Researcher: Which surface of the target does this nanobody cover? The target is a peptidase A2 domain-containing protein from Gossypium barbadense, possibly just one domain of it.

Target sequence: MFVDIIVAGRGLNALVDTGASDLFMSEEMAKELGLRIEEDSGRIKTVNSESFPITGVAKGVELKLGEWTSKATIKVIPLDDYDFVVGLSLLDRLNADIHPSENYMTISDANQRYMV

Starting nanobody: QVQLQESGGGLVQAGGSLRLSCAASGRGSNLYIMGWFRQAPGKEREFVAAVTWSGRSTYYADSVKGRFTISRDNAKNTVFLQMNSLKPEDTAVYYCAGDKSFYPDNSGNTVDYWGKGTQVTVSS

Modelled complex:
């Protein structure tokens, strides 16, 4: 399912994916939007793990979904087929109800529900 | 269980070229991220290059940009590292690495599988 969202003033068609924990954006789109991509300093490192150094973060990015607006941190990763992914962290925050067959979603903000 | 097998290492003179291969096999060996790390004697293992499943996104350590090219052939389930303009400081054991996850977790794109390594020696 896809939803229209404004990210840093640009309208994007975002994938809604409950298999994603966070907000993710392709590196190509992040560069196109002129976002400042920083190293992922919040990454948890364990003694027995090594990681590919291919994840960045963009902080303080303006989001608008219907009437809802906020600033958020977006993880910038190699997404070959998608520009932007909305994962569980935002879906839970907005108490989202997803209706795939009817191609819409409802969200809650300030005790009101919106269709997006 | 996934197994990664490197090949193509060897001895080469400075300025020369080598092509490393890493074949992935076993259940679940269709890995989203594959790539290479290397470790020289007495040094920590360091990132060299990575490529996504589609081959569209590639990443390189600064020390190898412009000299090394990573690619993959999903029909053979194999990733390649073309190493050109080799320098003595490229001498190391090169390890194939893979990450099965489409999305990174809190630790990032964690390496799930390692190969046994192949020696590359660049003589001056």
């Amino acid at each position: 399912m896809f939803v229209d969202i404004i990210v840093a003033g640009r309208g994007l068609n975002a994938l809604v994916d409950t298999g994603a924990s966070d907000l993710f954006m392709s590196e190509e789109m992040a560069k196109e939007l002129g976002l400042r991509i920083e190293e992922d300093s919040g990454r948890i490192k364990t003694v027995n793990s090594e990681s590919f150094p291919i994840t960045g973060v963009a902080k303080g990015v303006e989001l608008k979904l219907g009437e809802w607006t906020s600033k958020a941190t977006i993880k910038v990763i190699p997404l070959d087929d998608y520009d932007f992914v909305v994962g569980l962290s935002l879906l839970d925050r907005l108490n989202a109800d997803i209706h795939p067959s009817e191609n819409y979603m409802t969200i809650s903000d300030a005790n009101q529900r919106y269709m997006v | 269980q996934v197994q990664l097998q490197e090949s193509g290492g060897g001895l080469v003179q400075a300025g020369g070229s080598l092509r490393l291969s890493c074949a992935a096999s076993g259940r679940g060996s269709n890995l989203y991220i594959m790539g290479w790390f290397r470790q020289a004697p007495g040094k920590e293992r360091e990132f060299v290059a990575a490529v996504t499943w589609s081959g569209r996104s590639t990443y390189y350590a600064d020390s190898v940009k412009g000299r090394f090219t990573i690619s993959r052939d999903n029909a053979k389930n194999t990733v390649f590292l073309q190493m050109n303009s080799l320098k003595p400081e490229d001498t190391a054991v090169y390890y194939c690495a893979g990450d099965k996850s489409f999305y990174p977790d809190n630790s990032g794109n964690t390496v799930d599988y390692w190969g046994k390594g192949t020696q590359v020696t660049v003589s001056s």

Modeller: It covers the target's loops around Phe52 and Pro78 and a patch near Asp17 and Phe24, with both chains numbered sequentially. Framework and CDR residues surround the target's Phe52, CDR2 lies along its Glu27, Pro78 and Asp80, and CDR3 reaches the Asp17 patch. All structures and outcomes here are computed, and none has been confirmed by experiment. Each design is compared with its parent, the best one so far.

Researcher: What does W53R do in CDR2?

Modeller: The modelled interface improves, and this design becomes the parent. Neither tryptophan nor arginine keeps a steady contact with the target. The binder's Tyr32 and Tyr59 even lose their contacts with the target's Pro78, so the contacts leave the gain unexplained.

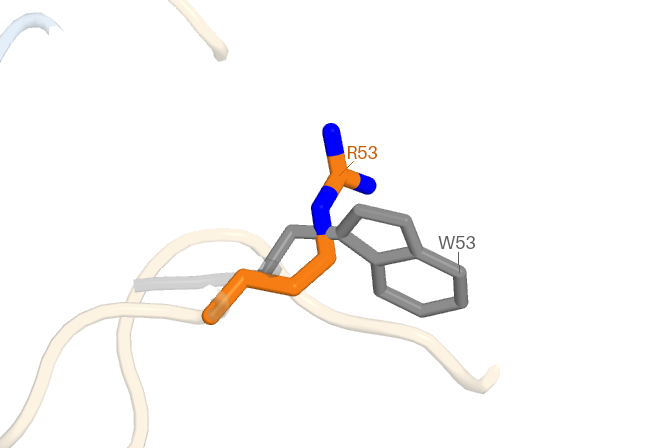
W53R, with no target residue near enough to draw; close-ups show the old side chain in gray, the new in orange and target residues in blue. Each close-up shows one of several predicted models, with close polar atoms joined by dashes; a bond that most other predictions lack is treated as absent in the text.

Researcher: And G108V in CDR3?

Modeller: It is predicted to bind worse. Valine rests against the target's Arg43 and Ser51, which glycine only grazes. Despite new contacts with the target's Pro78 and Asp80, the binder's Arg56 loses a salt bridge to Glu28 and its Ser107 a hydrogen bond to Ser51. The loop may need glycine's flexibility.

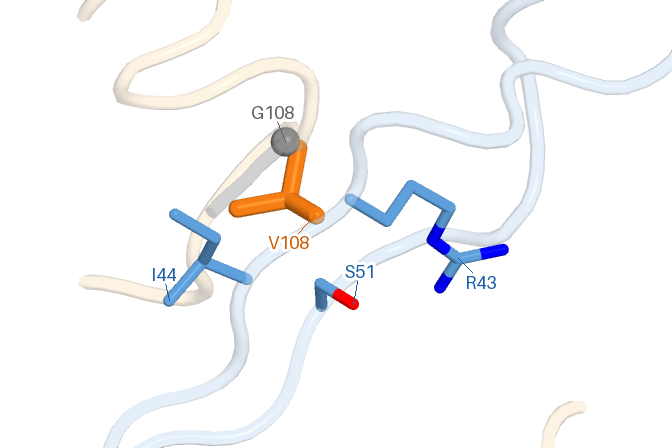
G108V beside the target's Arg43, Ile44 and Ser51.

Researcher: What about G35L in CDR1 with Y103G in CDR3?

Modeller: The modelled interface deteriorates sharply, leaving no reliable placement for the binder. In the parent, Tyr103 hydrogen-bonds to the target's Asp17 and lies against Gly19, Ala20, Phe24 and Val85, which glycine has no side chain to reach. Leucine also adds bulk near the target's Phe52, so either mutation could be responsible.

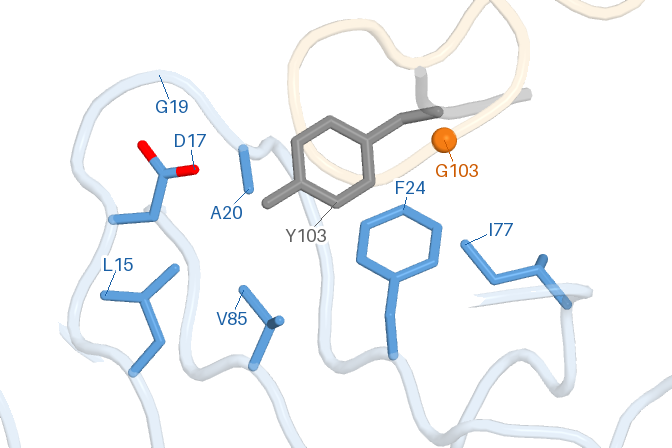
Y103G with target residues including Asp17, Phe24 and Val85.

Researcher: How does I33V in CDR1 fare with P104I in CDR3?

Modeller: The pair is expected to reduce affinity greatly, and the binding mode becomes uncertain. The parent's Ile33 touches the target's Phe52 and Ile54, while its Pro104 meets Phe24 and Ile77. Both replacements stay hydrophobic, but valine is shorter and isoleucine lacks the ring that restrains proline's backbone.

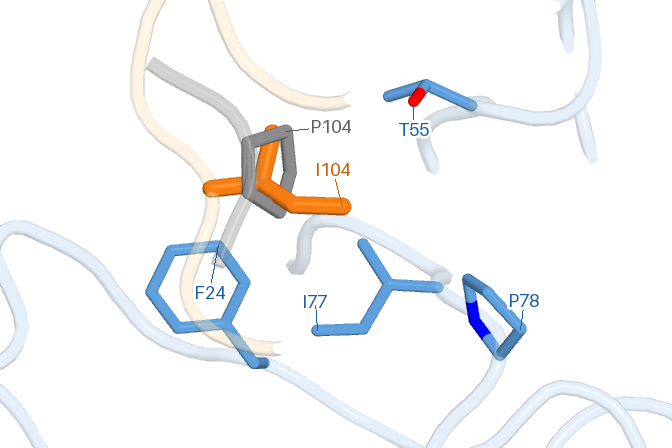
P104I near the target's Phe24, Thr55, Ile77 and Pro78.

Researcher: Suppose we combine R56Y in CDR2 and N109M in CDR3.

Modeller: That design is predicted to bind far worse, with no trustworthy arrangement of the chains. Tyrosine cannot keep Arg56's salt bridge to the target's Glu28, and methionine is poorly suited to replace Asn109's hydrogen bond to the target's Thr55. Their effects cannot be separated.

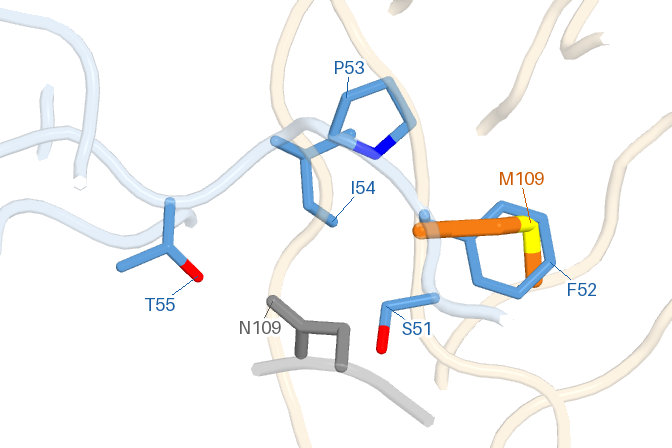
N109M overlaid on the parent's pose, beside target residues Ser51 to Thr55.

Researcher: What happens with Y103R and P104I?

Modeller: The modelled interface deteriorates severely, and the binder finds no convincing position. Arginine could in principle pair with the target's Asp17, but it puts a charge where tyrosine's ring meets the nonpolar Phe24 and Val85. The neighbouring proline goes too, so this does not test arginine alone.

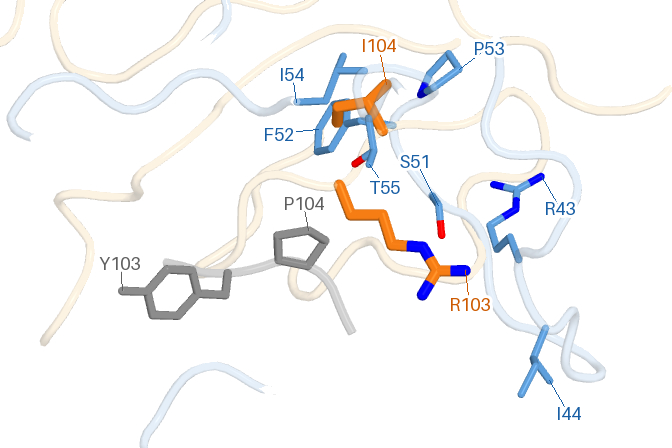
Y103R and P104I overlaid on the parent's pose, with target residues including Arg43, Ile44 and Phe52.

Researcher: And G35D with A50G in CDR2?

Modeller: A large reduction in affinity is expected, and the complex cannot be modelled with confidence. The parent's Ala50 touches the target's Phe52, and its Gly35 just reaches that ring. Removing a methyl group and adding a charge could each spoil this hydrophobic pocket.

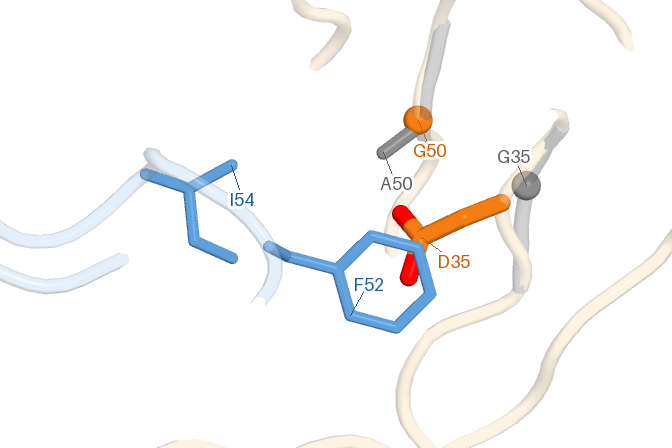
A50G and G35D overlaid on the parent's pose, near the target's Phe52 and Ile54.

Researcher: What does M34W do in CDR1?

Modeller: The modelled interface is essentially unchanged, so the parent stays. Both side chains have only marginal contact with the target's Phe52. This position usually faces the nanobody's core, which may be why the larger ring adds nothing.

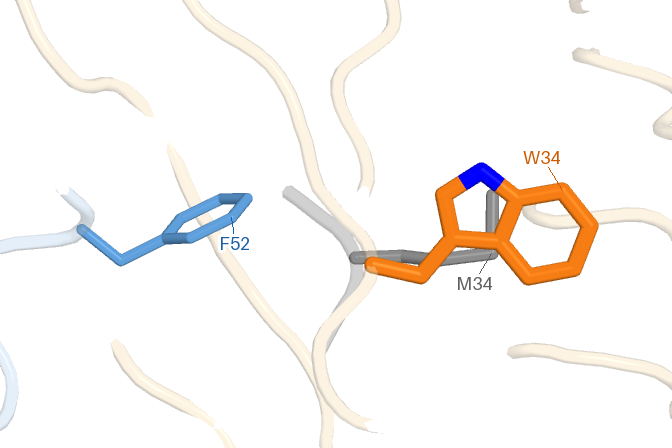
M34W near the target's Phe52.

Researcher: And D99G in CDR3?

Modeller: It is predicted to bind much worse, and its placement is unreliable. The parent's Asp99 lies against the target's Phe52. Glycine may leave a gap there or loosen the base of CDR3.

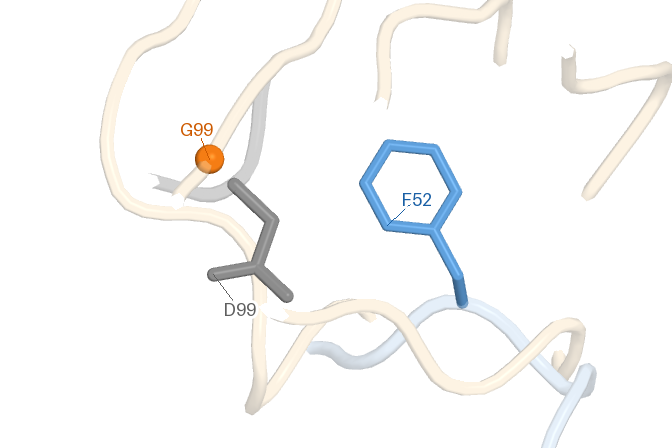
D99G overlaid on the parent's pose, beside the target's Phe52.

Researcher: How about G35K with V111I in CDR3?

Modeller: The modelled interface deteriorates greatly, with no dependable pose. The parent's Val111 touches the target's Phe52 and forms a backbone hydrogen bond with Glu50. Isoleucine is a modest change, so a long, charged lysine beside Phe52 is the likelier cause, although no design changes Gly35 alone.

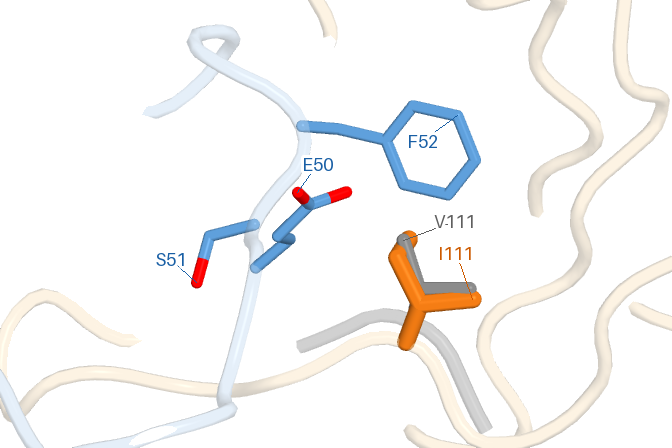
V111I overlaid on the parent's pose, with the target's Glu50, Ser51 and Phe52.

Researcher: What if I33V is paired with Y59F in CDR2?

Modeller: Predicted binding is about the same, and the parent is kept. Valine still touches the target's Phe52 and Ile54. Phenylalanine gives up tyrosine's hydrogen bond to the target's Glu27, but stays against Glu27 and Ile54 and reaches Pro78. The tolerance of valine here suggests that P104I drives the earlier loss with I33V.

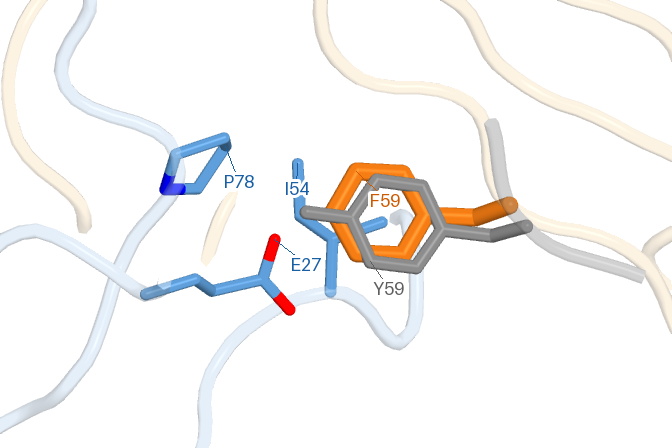
Y59F with the target's Glu27, Ile54 and Pro78.

Researcher: What does Y103H do alone?

Modeller: It is expected to reduce affinity. Histidine keeps none of tyrosine's steady contacts with the target's Asp17 patch. The binder shifts, its Tyr32 gaining contact with the target's Pro78 while its Pro104 leaves Ile77 and its Ser54 loses a hydrogen bond to Asp80. The smaller, more polar ring seems unable to fill tyrosine's place.

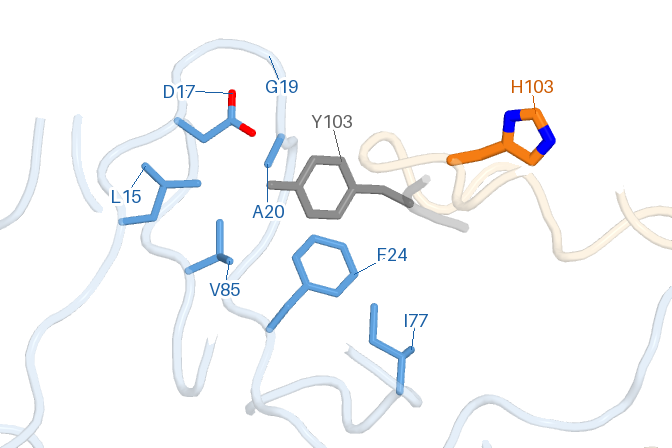
Y103H with target residues including Asp17, Ala20, Phe24 and Val85.

Researcher: And I33Y with N109I?

Modeller: The modelled interface deteriorates. Both new side chains retain the target's Phe52 and Ile54 and reach Pro78, and CDR2 gains hydrogen bonds to Asp80. However, Asn109's hydrogen bond to the target's Thr55 disappears, as does Arg56's salt bridge to the target's Glu28. Those losses may outweigh the added packing, but neither mutation is isolated.

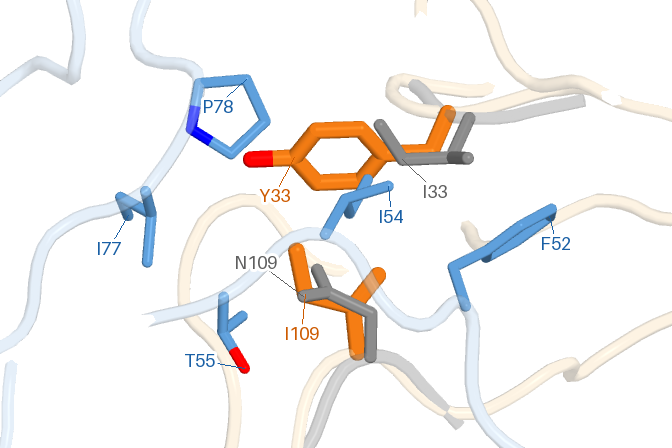
N109I and I33Y with the target's Phe52, Ile54, Thr55, Ile77 and Pro78.

Researcher: What comes of F102R in CDR3 with N109Y?

Modeller: This design is predicted to bind better and becomes the parent. Tyr109 drops the hydrogen bond to the target's Thr55 but keeps the backbone bond to Phe52, and its ring spans Phe52, Ile54, Ile77 and Pro78. Arg102 retains phenylalanine's contact with the target's Leu79 but loses Tyr82. The binder's Tyr32 also gains hydrogen bonds to the target's backbone at Pro78 and Asp80. Wider hydrophobic coverage is a plausible reason, though the credit belongs to the pair.

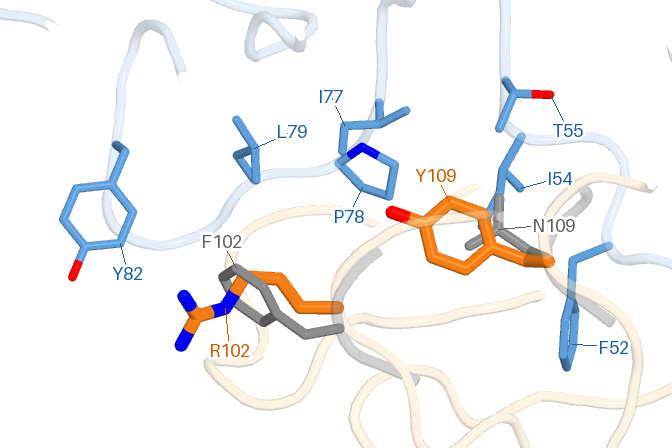
N109Y and F102R with target residues including Phe52, Ile77, Pro78, Leu79 and Tyr82.

Researcher: Then what about Y109W?

Modeller: It is expected to reduce affinity. Tryptophan keeps tyrosine's contacts and adds a hydrogen bond to the target's Thr55, so the contacts do not account for the loss. The larger ring may simply fit less comfortably.

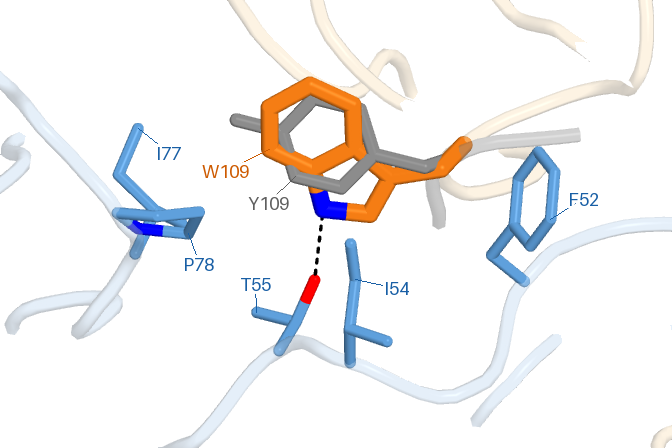
Y109W with the target's Phe52, Ile54, Thr55, Ile77 and Pro78.

Researcher: How do S57Y in CDR2 and D105S in CDR3 fare?

Modeller: The modelled interface improves, and both are carried into the new parent. Ser57 only brushes the target's Pro78 and Asp80, whereas tyrosine lies against Glu27, Glu28, Pro78 and Leu79. A ring with a polar tip suits that mix of acidic and nonpolar surface. Binder position 105 hardly meets the target's Lys75 in either form, so tyrosine is the likelier contributor, though it is not tested alone.

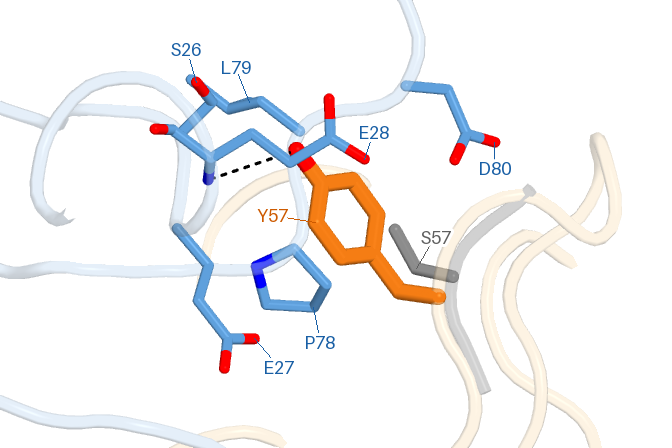
S57Y with target residues including Glu27, Glu28, Pro78 and Leu79.

Researcher: And D99V?

Modeller: Expected affinity hardly changes, so the parent stays. Valine touches the target's Phe52 as aspartate does. The binder's Thr110 gains a hydrogen bond to the target's Ser51, while its Arg45 loses a salt bridge to Glu50. Taken with D99G, this suggests the position needs a side chain but not a charge.

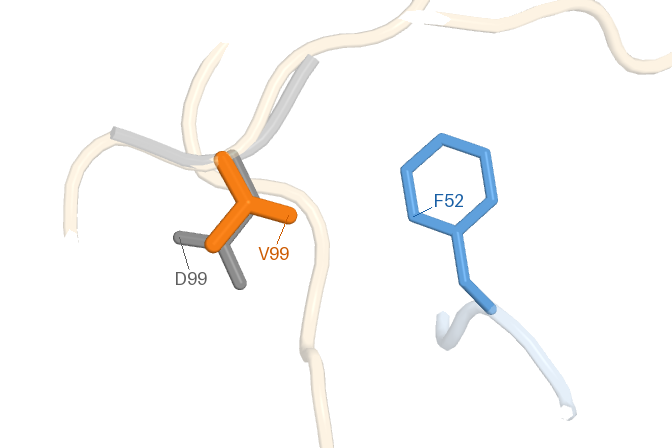
D99V beside the target's Phe52.

Researcher: What does T52Y do in CDR2?

Modeller: The design is predicted to bind far worse. Tyrosine keeps threonine's contact with the target's Pro78 but trades the hydrogen bond to Asp80 for one to the backbone of Pro53. The binder's Tyr57 leaves the target's Glu28 and Leu79, and its Ile33 leaves Ile54. New contacts, including a salt bridge from the binder's Arg53 to the target's Asp81, do not compensate. The ring probably displaces its neighbours.

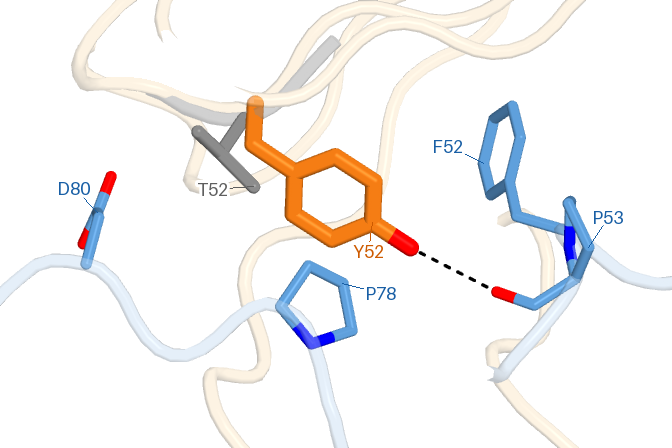
T52Y with the target's Phe52, Pro53, Pro78 and Asp80.

Researcher: And N106S in CDR3?

Modeller: The modelled interface holds about steady, and the parent is retained. Asparagine skims the target's Gly42, Arg43 and Lys75, and serine only Lys75, so there is apparently little to lose.

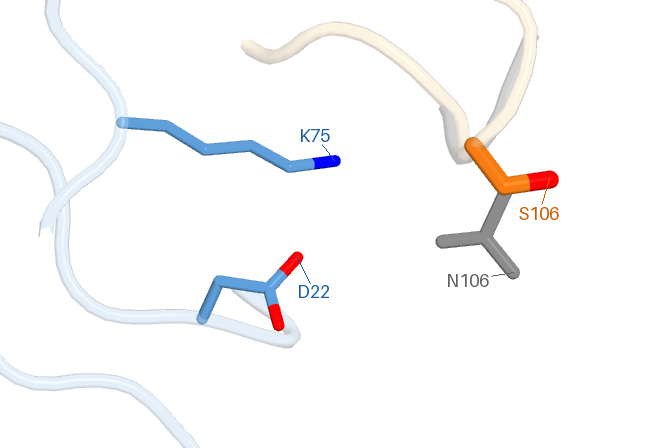
N106S near the target's Asp22 and Lys75.

Researcher: Which design is best overall?

Modeller: The one carrying W53R, S57Y, F102R, D105S and N109Y. It is predicted to bind far better than the starting nanobody, and its interface is modelled with confidence.

Final sequence: QVQLQESGGGLVQAGGSLRLSCAASGRGSNLYIMGWFRQAPGKEREFVAAVTRSGRYTYYADSVKGRFTISRDNAKNTVFLQMNSLKPEDTAVYYCAGDKSRYPSNSGYTVDYWGKGTQVTVSS

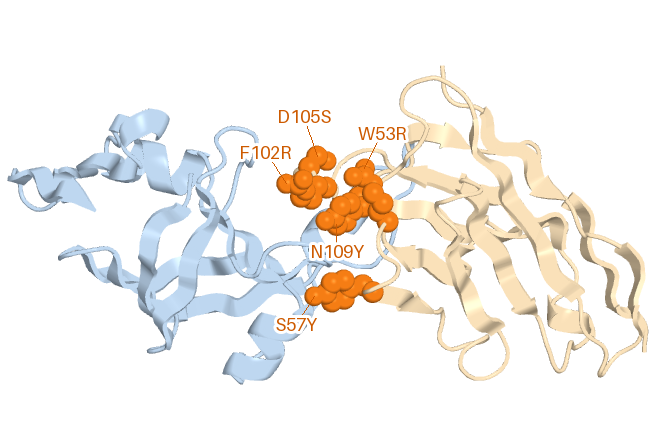
The final complex, with the target in pale blue, the binder in pale orange and side chains that differ from the start as orange spheres.

Researcher: So what does this target want from a binder?

Modeller: The predictions favor a close-fitting pocket for the target's Phe52, lined by the binder's Ile33, Phe37, Phe47, Ala50, Asp99 and Val111. Aspartate or valine serves at binder position 99, but glycine does not. Every design putting bulk or charge at the binder's Gly35 fares badly, though always alongside another mutation.

In CDR3, they favor Tyr103, whose hydroxyl meets the target's Asp17 while its ring covers the nonpolar patch, with Pro104 beside it and glycine at 108. Tyrosine is preferred to tryptophan at binder position 109, across the target's Ile54, Ile77 and Pro78.

In CDR2, they favor small hydrogen-bonding residues, as in Thr52 and Ser54, facing the target's Asp80. The best design also pairs Arg56 with the target's Glu28 and sets aromatic rings at 57 and 59 along Glu27 and Pro78. Avoid a large ring at binder position 52, and be wary of mutations that add contacts while disturbing these.